Minibinder design against a CHAT domain protein

The target was a CHAT domain protein from Rhizoctonia solani AG-3.

Target sequence: MTVSVALPQATPEGIKKEMQNAHIVHFACHGTQDLANPLRSRLEFSKSSKIEVEEIMNEPMPNARLAVLLACETAQGDQQLTEESLHLAGTMLFAGFYGAVGTLWKMEDKDGPIICEEFYKGLLEGDEKVFQYSKTGEALHRAVRKLKESGAHVLRWASFVHIGR

Starting binder sequence: NSDRRRLVYFADGDDPRHRQFALSVAALILELLLSPSKRARVRAIRRAAEDGEEDDEDIAAALRAVVEESDDDDGDVRLEFVTN

Co-folded model of the target and the binder:
Amino acid sequence: MTVSVALPQATPEGIKKEMQNAHIVHFACHGTQDLANPLRSRLEFSKSSKIEVEEIMNEPMPNARLAVLLACETAQGDQQLTEESLHLAGTMLFAGFYGAVGTLWKMEDKDGPIICEEFYKGLLEGDEKVFQYSKTGEALHRAVRKLKESGAHVLRWASFVHIGR
Amino acid sequence: NSDRRRLVYFADGDDPRHRQFALSVAALILELLLSPSKRARVRAIRRAAEDGEEDDEDIAAALRAVVEESDDDDGDVRLEFVTN
Repeated sequence: MTVSVALPQATPEGIKKEMQNAHIVHFACHGTQDLANPLRSRLEFSKSSKIEVEEIMNEPMPNARLAVLLACETAQGDQQLTEESLHLAGTMLFAGFYGAVGTLWKMEDKDGPIICEEFYKGLLEGDEKVFQYSKTGEALHRAVRKLKESGAHVLRWASFVHIGR
Repeated sequence: NSDRRRLVYFADGDDPRHRQFALSVAALILELLLSPSKRARVRAIRRAAEDGEEDDEDIAAALRAVVEESDDDDGDVRLEFVTN
């Protein structure tokens, strides 16, 4: 199991190369959604590292399973969709991911650790330390339930959506 | 097929909140994968990343050091940082 983290100096080419080998890609970045032309939507990793979804689709990604867009804020230069990532999550399915997780509105910073802990625990359940992609929906449901049972307002826990497989 | 289980994570270099969150998620995944003997240290590194009290490079170096310690219970776990 390899965990790879892109630091600020990562180039678009380096990021795309890493995605070709990835099973799960977790995007915690800004983006621009283009509702008229979804393939022109962008992931923005730094001022010098921006990737359009079309570029991702043009790469061979034989292992792509799950795109996770938690802490993904969708706006720079276009203010219309600053707080949700669900459209970009759906676009990742067209790029070749089997499933995606996104939000209907911005996740609060303090909720991220709670959601991610329960979500990734649910994906790694079992004797082997291997991601169980068929459990993505169950893992997300349990994570949302954990946040709800902590006393969080419905606007904090109702935002999370799993689409695809 | 050693790459089937690879997680790739991306940080927004212009937003320190995203970098802190990215490193905290990486630490969480390592906490779940590494041996029980390493969990308390990895959890402490994760909390430091969540709080933003350490530089990204210090968090990365701490995670790398924990992963690089020999432990039979870690299995085949690797930590990489993408720079280009």

All structures were modeled, and every effect on binding is a prediction drawn from them, not a measurement.

1. The first mutant put A26D+R78K into the starting binder, which served as the reference, the best design so far. A26 grazed target V3 and V5, while R78 paired its backbone with target M1 and V3 and touched T2. The mutations made for a far worse predicted binder. K78 kept the pairing but lost T2, and D26 pressed against both valines. A carboxylate on that greasy surface was the likelier liability, though neither mutation was tested alone.

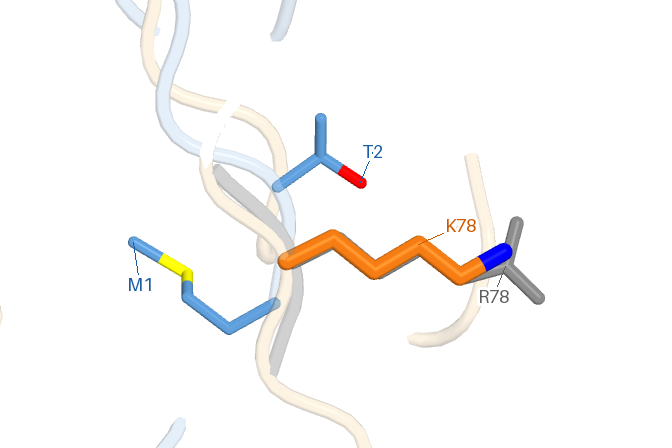
R78K beside target M1 and T2, with the old side chain gray, the new one orange and target residues blue. These views use one predicted model apiece and draw its polar contacts as dashes; the description keeps to bonds found in a majority of the models.

2. F10V altered the binder's first strand, where F10 lay against target A6, I15, M19, V25, F27 and F45 and formed backbone hydrogen bonds with H26 and A28. In the model, the mutant bound about as tightly as the reference. V10 reached only I15 and F45 but kept the backbone bonds, suggesting that strand pairing mattered more than filling the pocket.

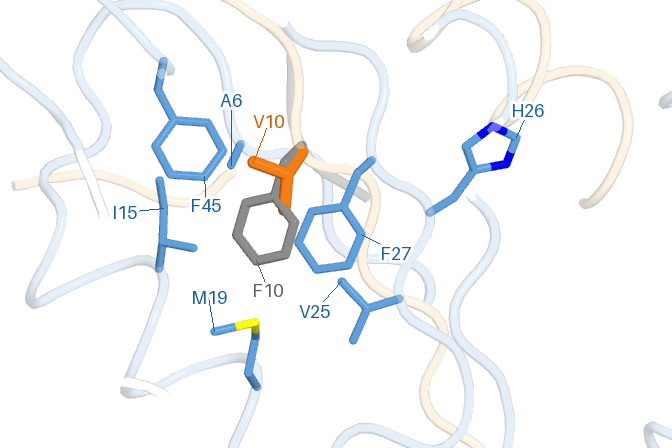
F10V with target A6, I15, M19, V25, H26, F27 and F45.

3. F21Y+E80S changed the binder's first helix and second strand. F21 sat among target A71, M107, G112 and C116; E80 paired with target V3 and V5 and touched T2 and S4, close to the like-charged E18. The pair weakened predicted binding. Y21 added contacts with target H26 and A28, hydrogen-bonding to the histidine, while S80 hydrogen-bonded to S4 but lost T2. These contacts did not explain the decline, and neither mutation could be singled out.

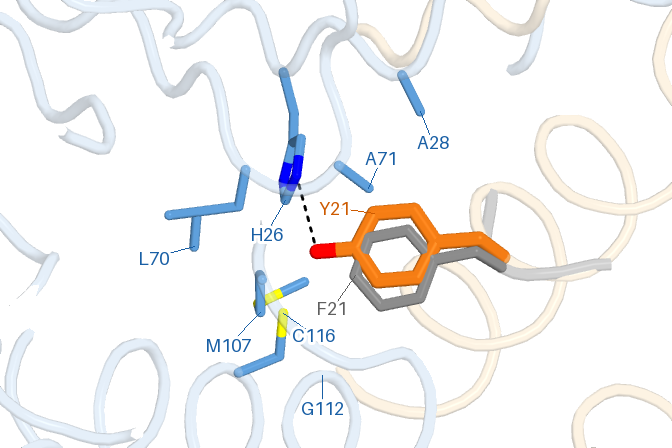
F21Y with target H26, A28, L70, A71, M107, G112 and C116.

4. R4L+R78T replaced a loop arginine that only brushed target H23 and the strand arginine beside target T2. Grafting these onto the reference left its modeled grip about the same. L4 nestled against target H23, I24, R65, F131, Q132 and Y133, and T78 hydrogen-bonded to T2. Binder V25 and L33 lost contact with target H26 and L124, respectively, which may have offset the gains.

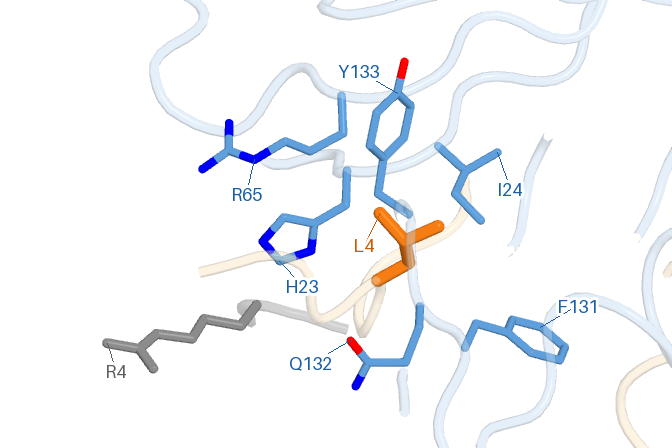
R4L with target H23, I24, R65, F131, Q132 and Y133, the old binder overlaid on the new pose.

5. F81I removed a second-strand aromatic ring that rested on target V5 and L7. Judged against the reference, it conferred diminished predicted binding. I81 touched only V5, so the shorter, branched side chain probably could not cover the hydrophobic patch that phenylalanine had spanned.

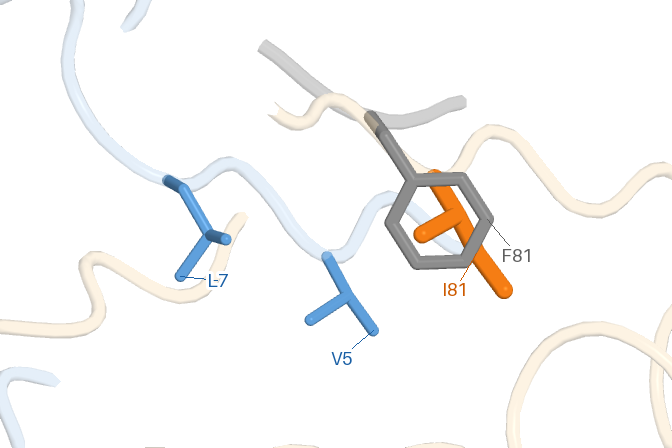
F81I with target V5 and L7.

6. R46M fell in the binder's second helix, where R46 formed a salt bridge with target E117. When introduced, it severely impaired computed binding. M46 found no lasting partner, and binder E50 lost contact with target P113. Methionine is long but uncharged, so the result pointed to the salt bridge as an anchor for this helix.

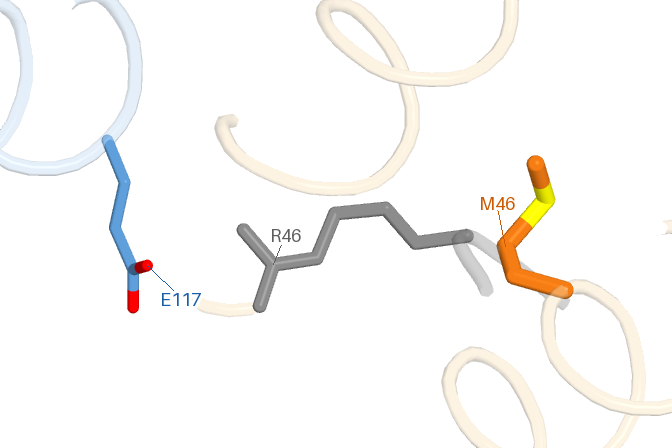
R46M with target E117.

7. F10L returned to the binder phenylalanine in the pocket lined by target I15, M19 and F27. It made for an essentially unchanged predicted binder. L10 kept the backbone bonds and every side-chain partner except target A6, so an aromatic ring appeared unnecessary.

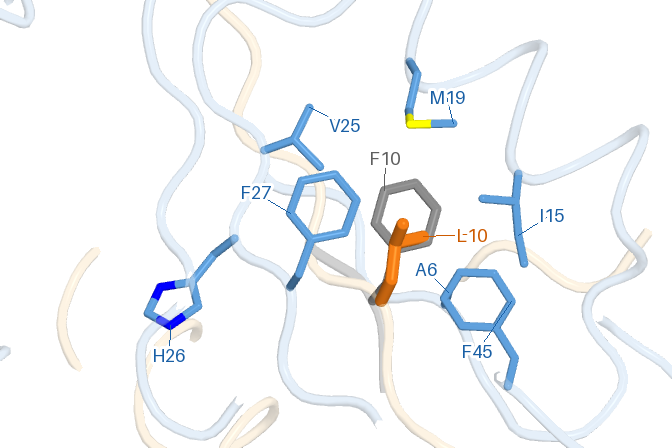
F10L with target A6, I15, M19, V25, H26, F27 and F45.

8. F10Y added a hydroxyl to the same ring, in that largely hydrophobic pocket. The mutant was expected to bind about as tightly as the reference. Y10 preserved the original contacts and hydrogen-bonded to the backbone of target I15 and M19. Those bonds may simply have repaid the cost of taking the hydroxyl out of water.

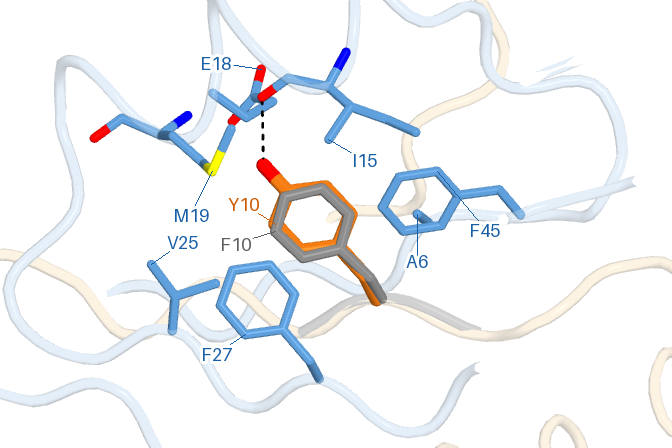
F10Y with target A6, I15, E18, M19, V25, F27 and F45.

9. V8P sat within the binder's first strand, where V8 touched target S4, E18 and A22 and paired its backbone with I24 and H26. The mutation weakened modeled binding. P8 lost that pairing and made only glancing contact with target S4 and I24, while binder R6 lost its hydrogen bonds to target H23. Proline has no amide hydrogen to donate, and it probably disrupted the shared sheet.

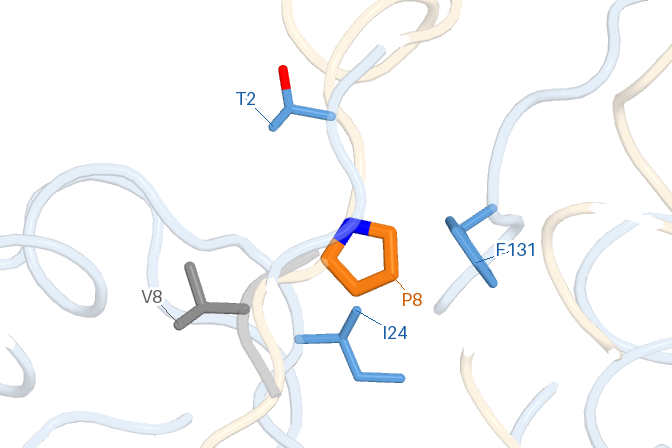
V8P with target T2, I24 and F131, the old binder overlaid on the new pose.

10. V8S+R46E changed that same strand valine and the arginine that bridged to target E117. Grafting the pair onto the reference greatly loosened its predicted grip. S8 kept the backbone pairing and hydrogen-bonded to target E18, whereas E46 made no stable contact. As with R46M, the missing salt bridge was the likely cause, perhaps compounded by repulsion from E117; the serine's share remained unknown.

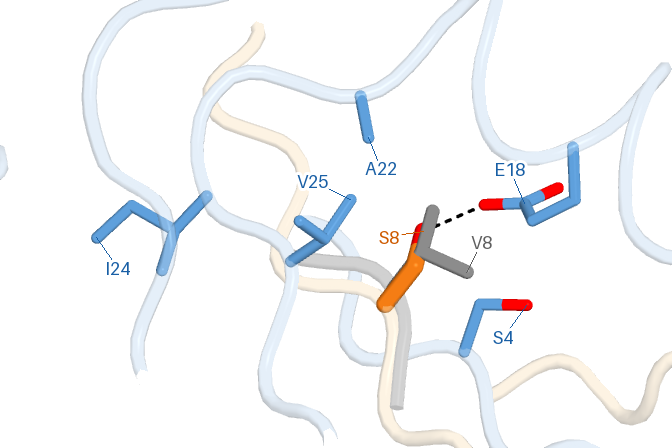
V8S with target S4, E18, A22, I24 and V25.

11. R78H+L79F altered neighbors on the binder's second strand. R78 paired with target M1 and V3 and touched T2, and L79 leaned on V3. The mutations conferred no clear change in computed binding. H78 and F79 retained the same partners, consistent with a stretch that relied on backbone bonds and had room for other side chains.

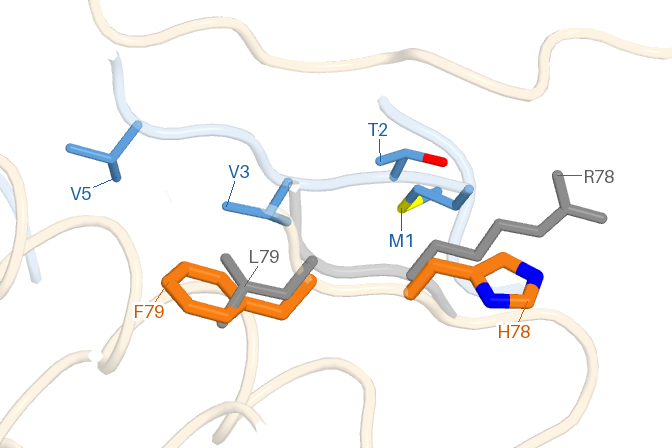
R78H+L79F with target M1, T2, V3 and V5.

12. R19N+T83W replaced a first-helix residue that touched target P8 and a residue near the binder's C terminus that touched target Q9. Together they impaired predicted binding. N19 still met P8, but W83 lay against L7 instead of Q9. Binder D12 and H18 also lost hydrogen bonds to the backbone of target A28 and A71, respectively. That disturbance may have been the cost, though either mutation could have caused it.

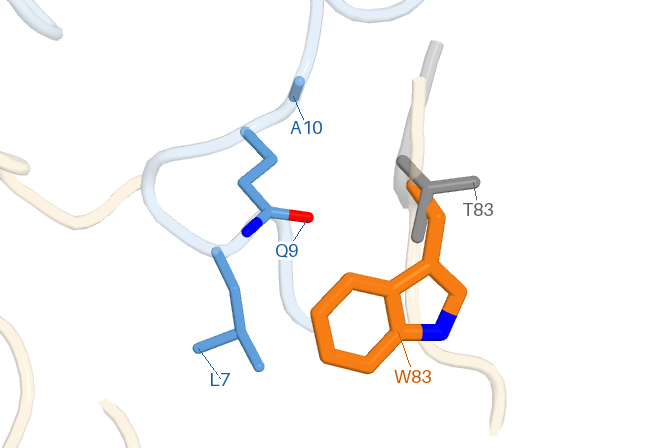
T83W with target L7, Q9 and A10.

13. Y9I changed a first-strand residue that paired its backbone with target S4 and A6 and set its ring against H26 and A28. It made for a better predicted binder and became the reference. I9 kept the pairing and the H26 contact but no longer reached A28, while binder R6 and F10 gained contact with target A22 and E18, respectively. The contacts alone did not settle why it helped; isoleucine favors strands and may have seated this one better.

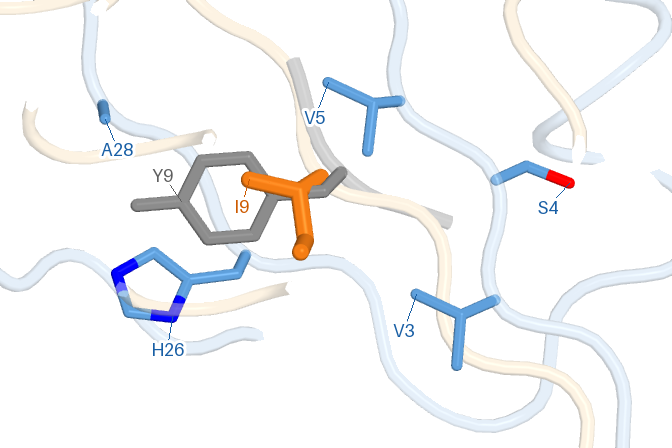
Y9I with target V3, S4, V5, H26 and A28.

14. F10N, made on the Y9I background, put a small polar residue where the ring had touched target A6, I15, E18, M19, V25, F27 and F45. The mutant was predicted to bind about as tightly as the reference. N10 touched only F45, yet still paired with H26 and A28. As with valine, leucine and tyrosine, the preserved backbone bonds seemed to be enough.

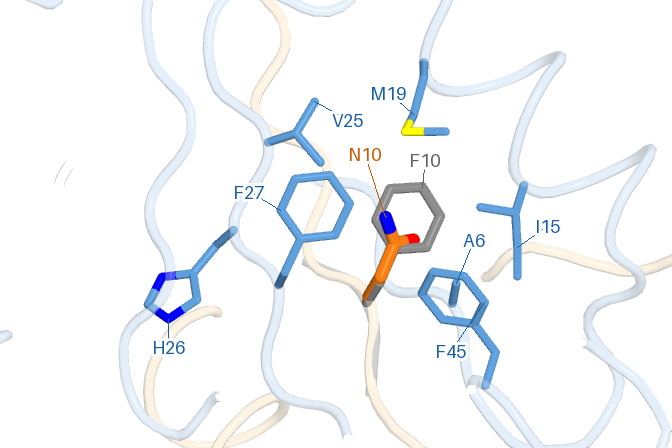
F10N with target A6, I15, M19, V25, H26, F27 and F45.

15. R5Q+H18M changed the binder's N-terminal loop and first helix. In the reference, R5 paired its backbone with target T2; H18 touched target A28, C29 and H30 and hydrogen-bonded to the backbone of A28 and A71. The pair strengthened modeled binding and was carried forward with Y9I. Q5 kept the T2 pairing, touched V130 and F131, and hydrogen-bonded to Y133 and the F131 backbone. M18 gave up the histidine's hydrogen bonds but kept its packing and added target E73. Either the glutamine's polar bonds or the flexible methionine's fit could have supplied the gain.

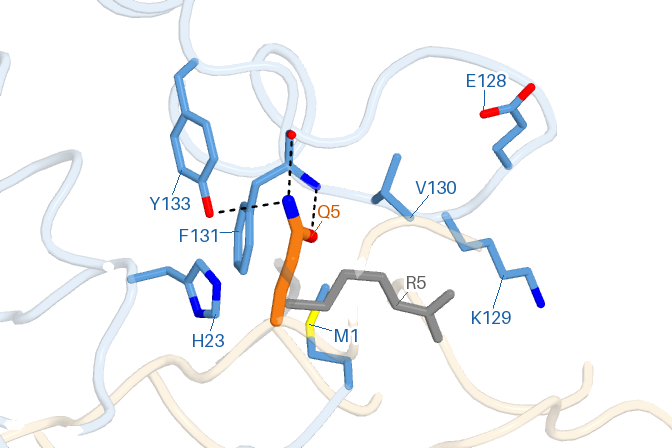
R5Q with target M1, H23, E128, K129, V130, F131 and Y133.

16. R4T+L34K replaced two loop residues at the edge of the interface. R4 skimmed target M1, T2 and H23, and L34 only just reached target K129. Grafting them onto the reference loosened its predicted grip. T4 remained just as peripheral, and K34 had no persistent target contact. A lysine near K129 may have been repelled, but the contacts gave no firm explanation and the mutations were not separated.

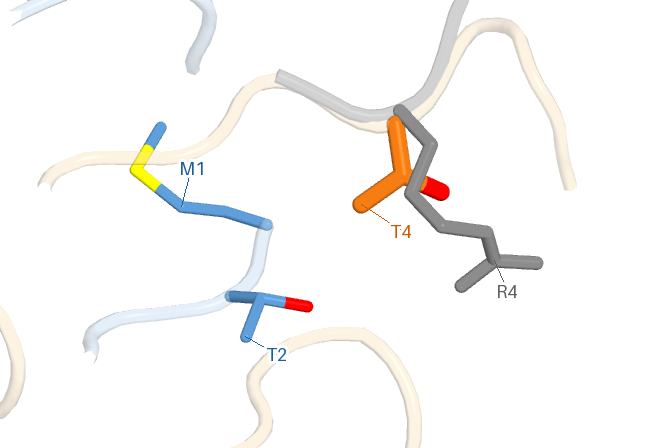
R4T with target M1 and T2.

The best design was mutant 15, which carried R5Q+Y9I+H18M. It had a confidently modeled interface and was predicted to bind better than the starting binder.

Final binder sequence: NSDRQRLVIFADGDDPRMRQFALSVAALILELLLSPSKRARVRAIRRAAEDGEEDDEDIAAALRAVVEESDDDDGDVRLEFVTN

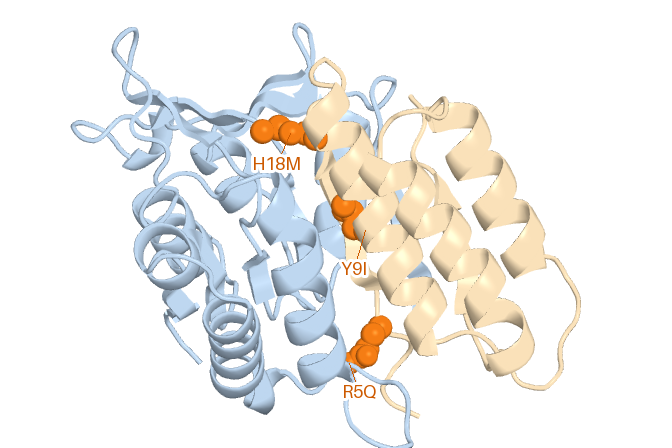
The final complex, with the target pale blue, the binder pale orange and the side chains that differ from the start as orange spheres.

Overall, the predictions favored a binder that shared a sheet with the target. Binder residues 5 to 12 paired with target T2 to A6 and H23 to A28, and residues 78 to 82 ran along target M1 to V5. Among side chains, the models favored arginine at binder position 46 opposite target E117, isoleucine over tyrosine at 9, and phenylalanine over isoleucine at 81 to cover target V5 and L7. Q5 and M18 were favored as a pair. Position 10 accepted aromatic, aliphatic and polar residues alike, despite its extensive contacts.

The binder's first helix laid F21, V25, L28, I29, L32 and L33 across a surface including target M107, C116, Y120 and L124, and its R17 formed salt bridges with target E73 and D109. Of these, only F21 was varied, so keeping this face hydrophobic and R17 positive rested mainly on the modeled structure.

The predictions argued most clearly against removing the positive charge at binder position 46 or placing proline at 8. Aspartate at 26, facing the target's valines, was also suspect, though it was tried only alongside another mutation.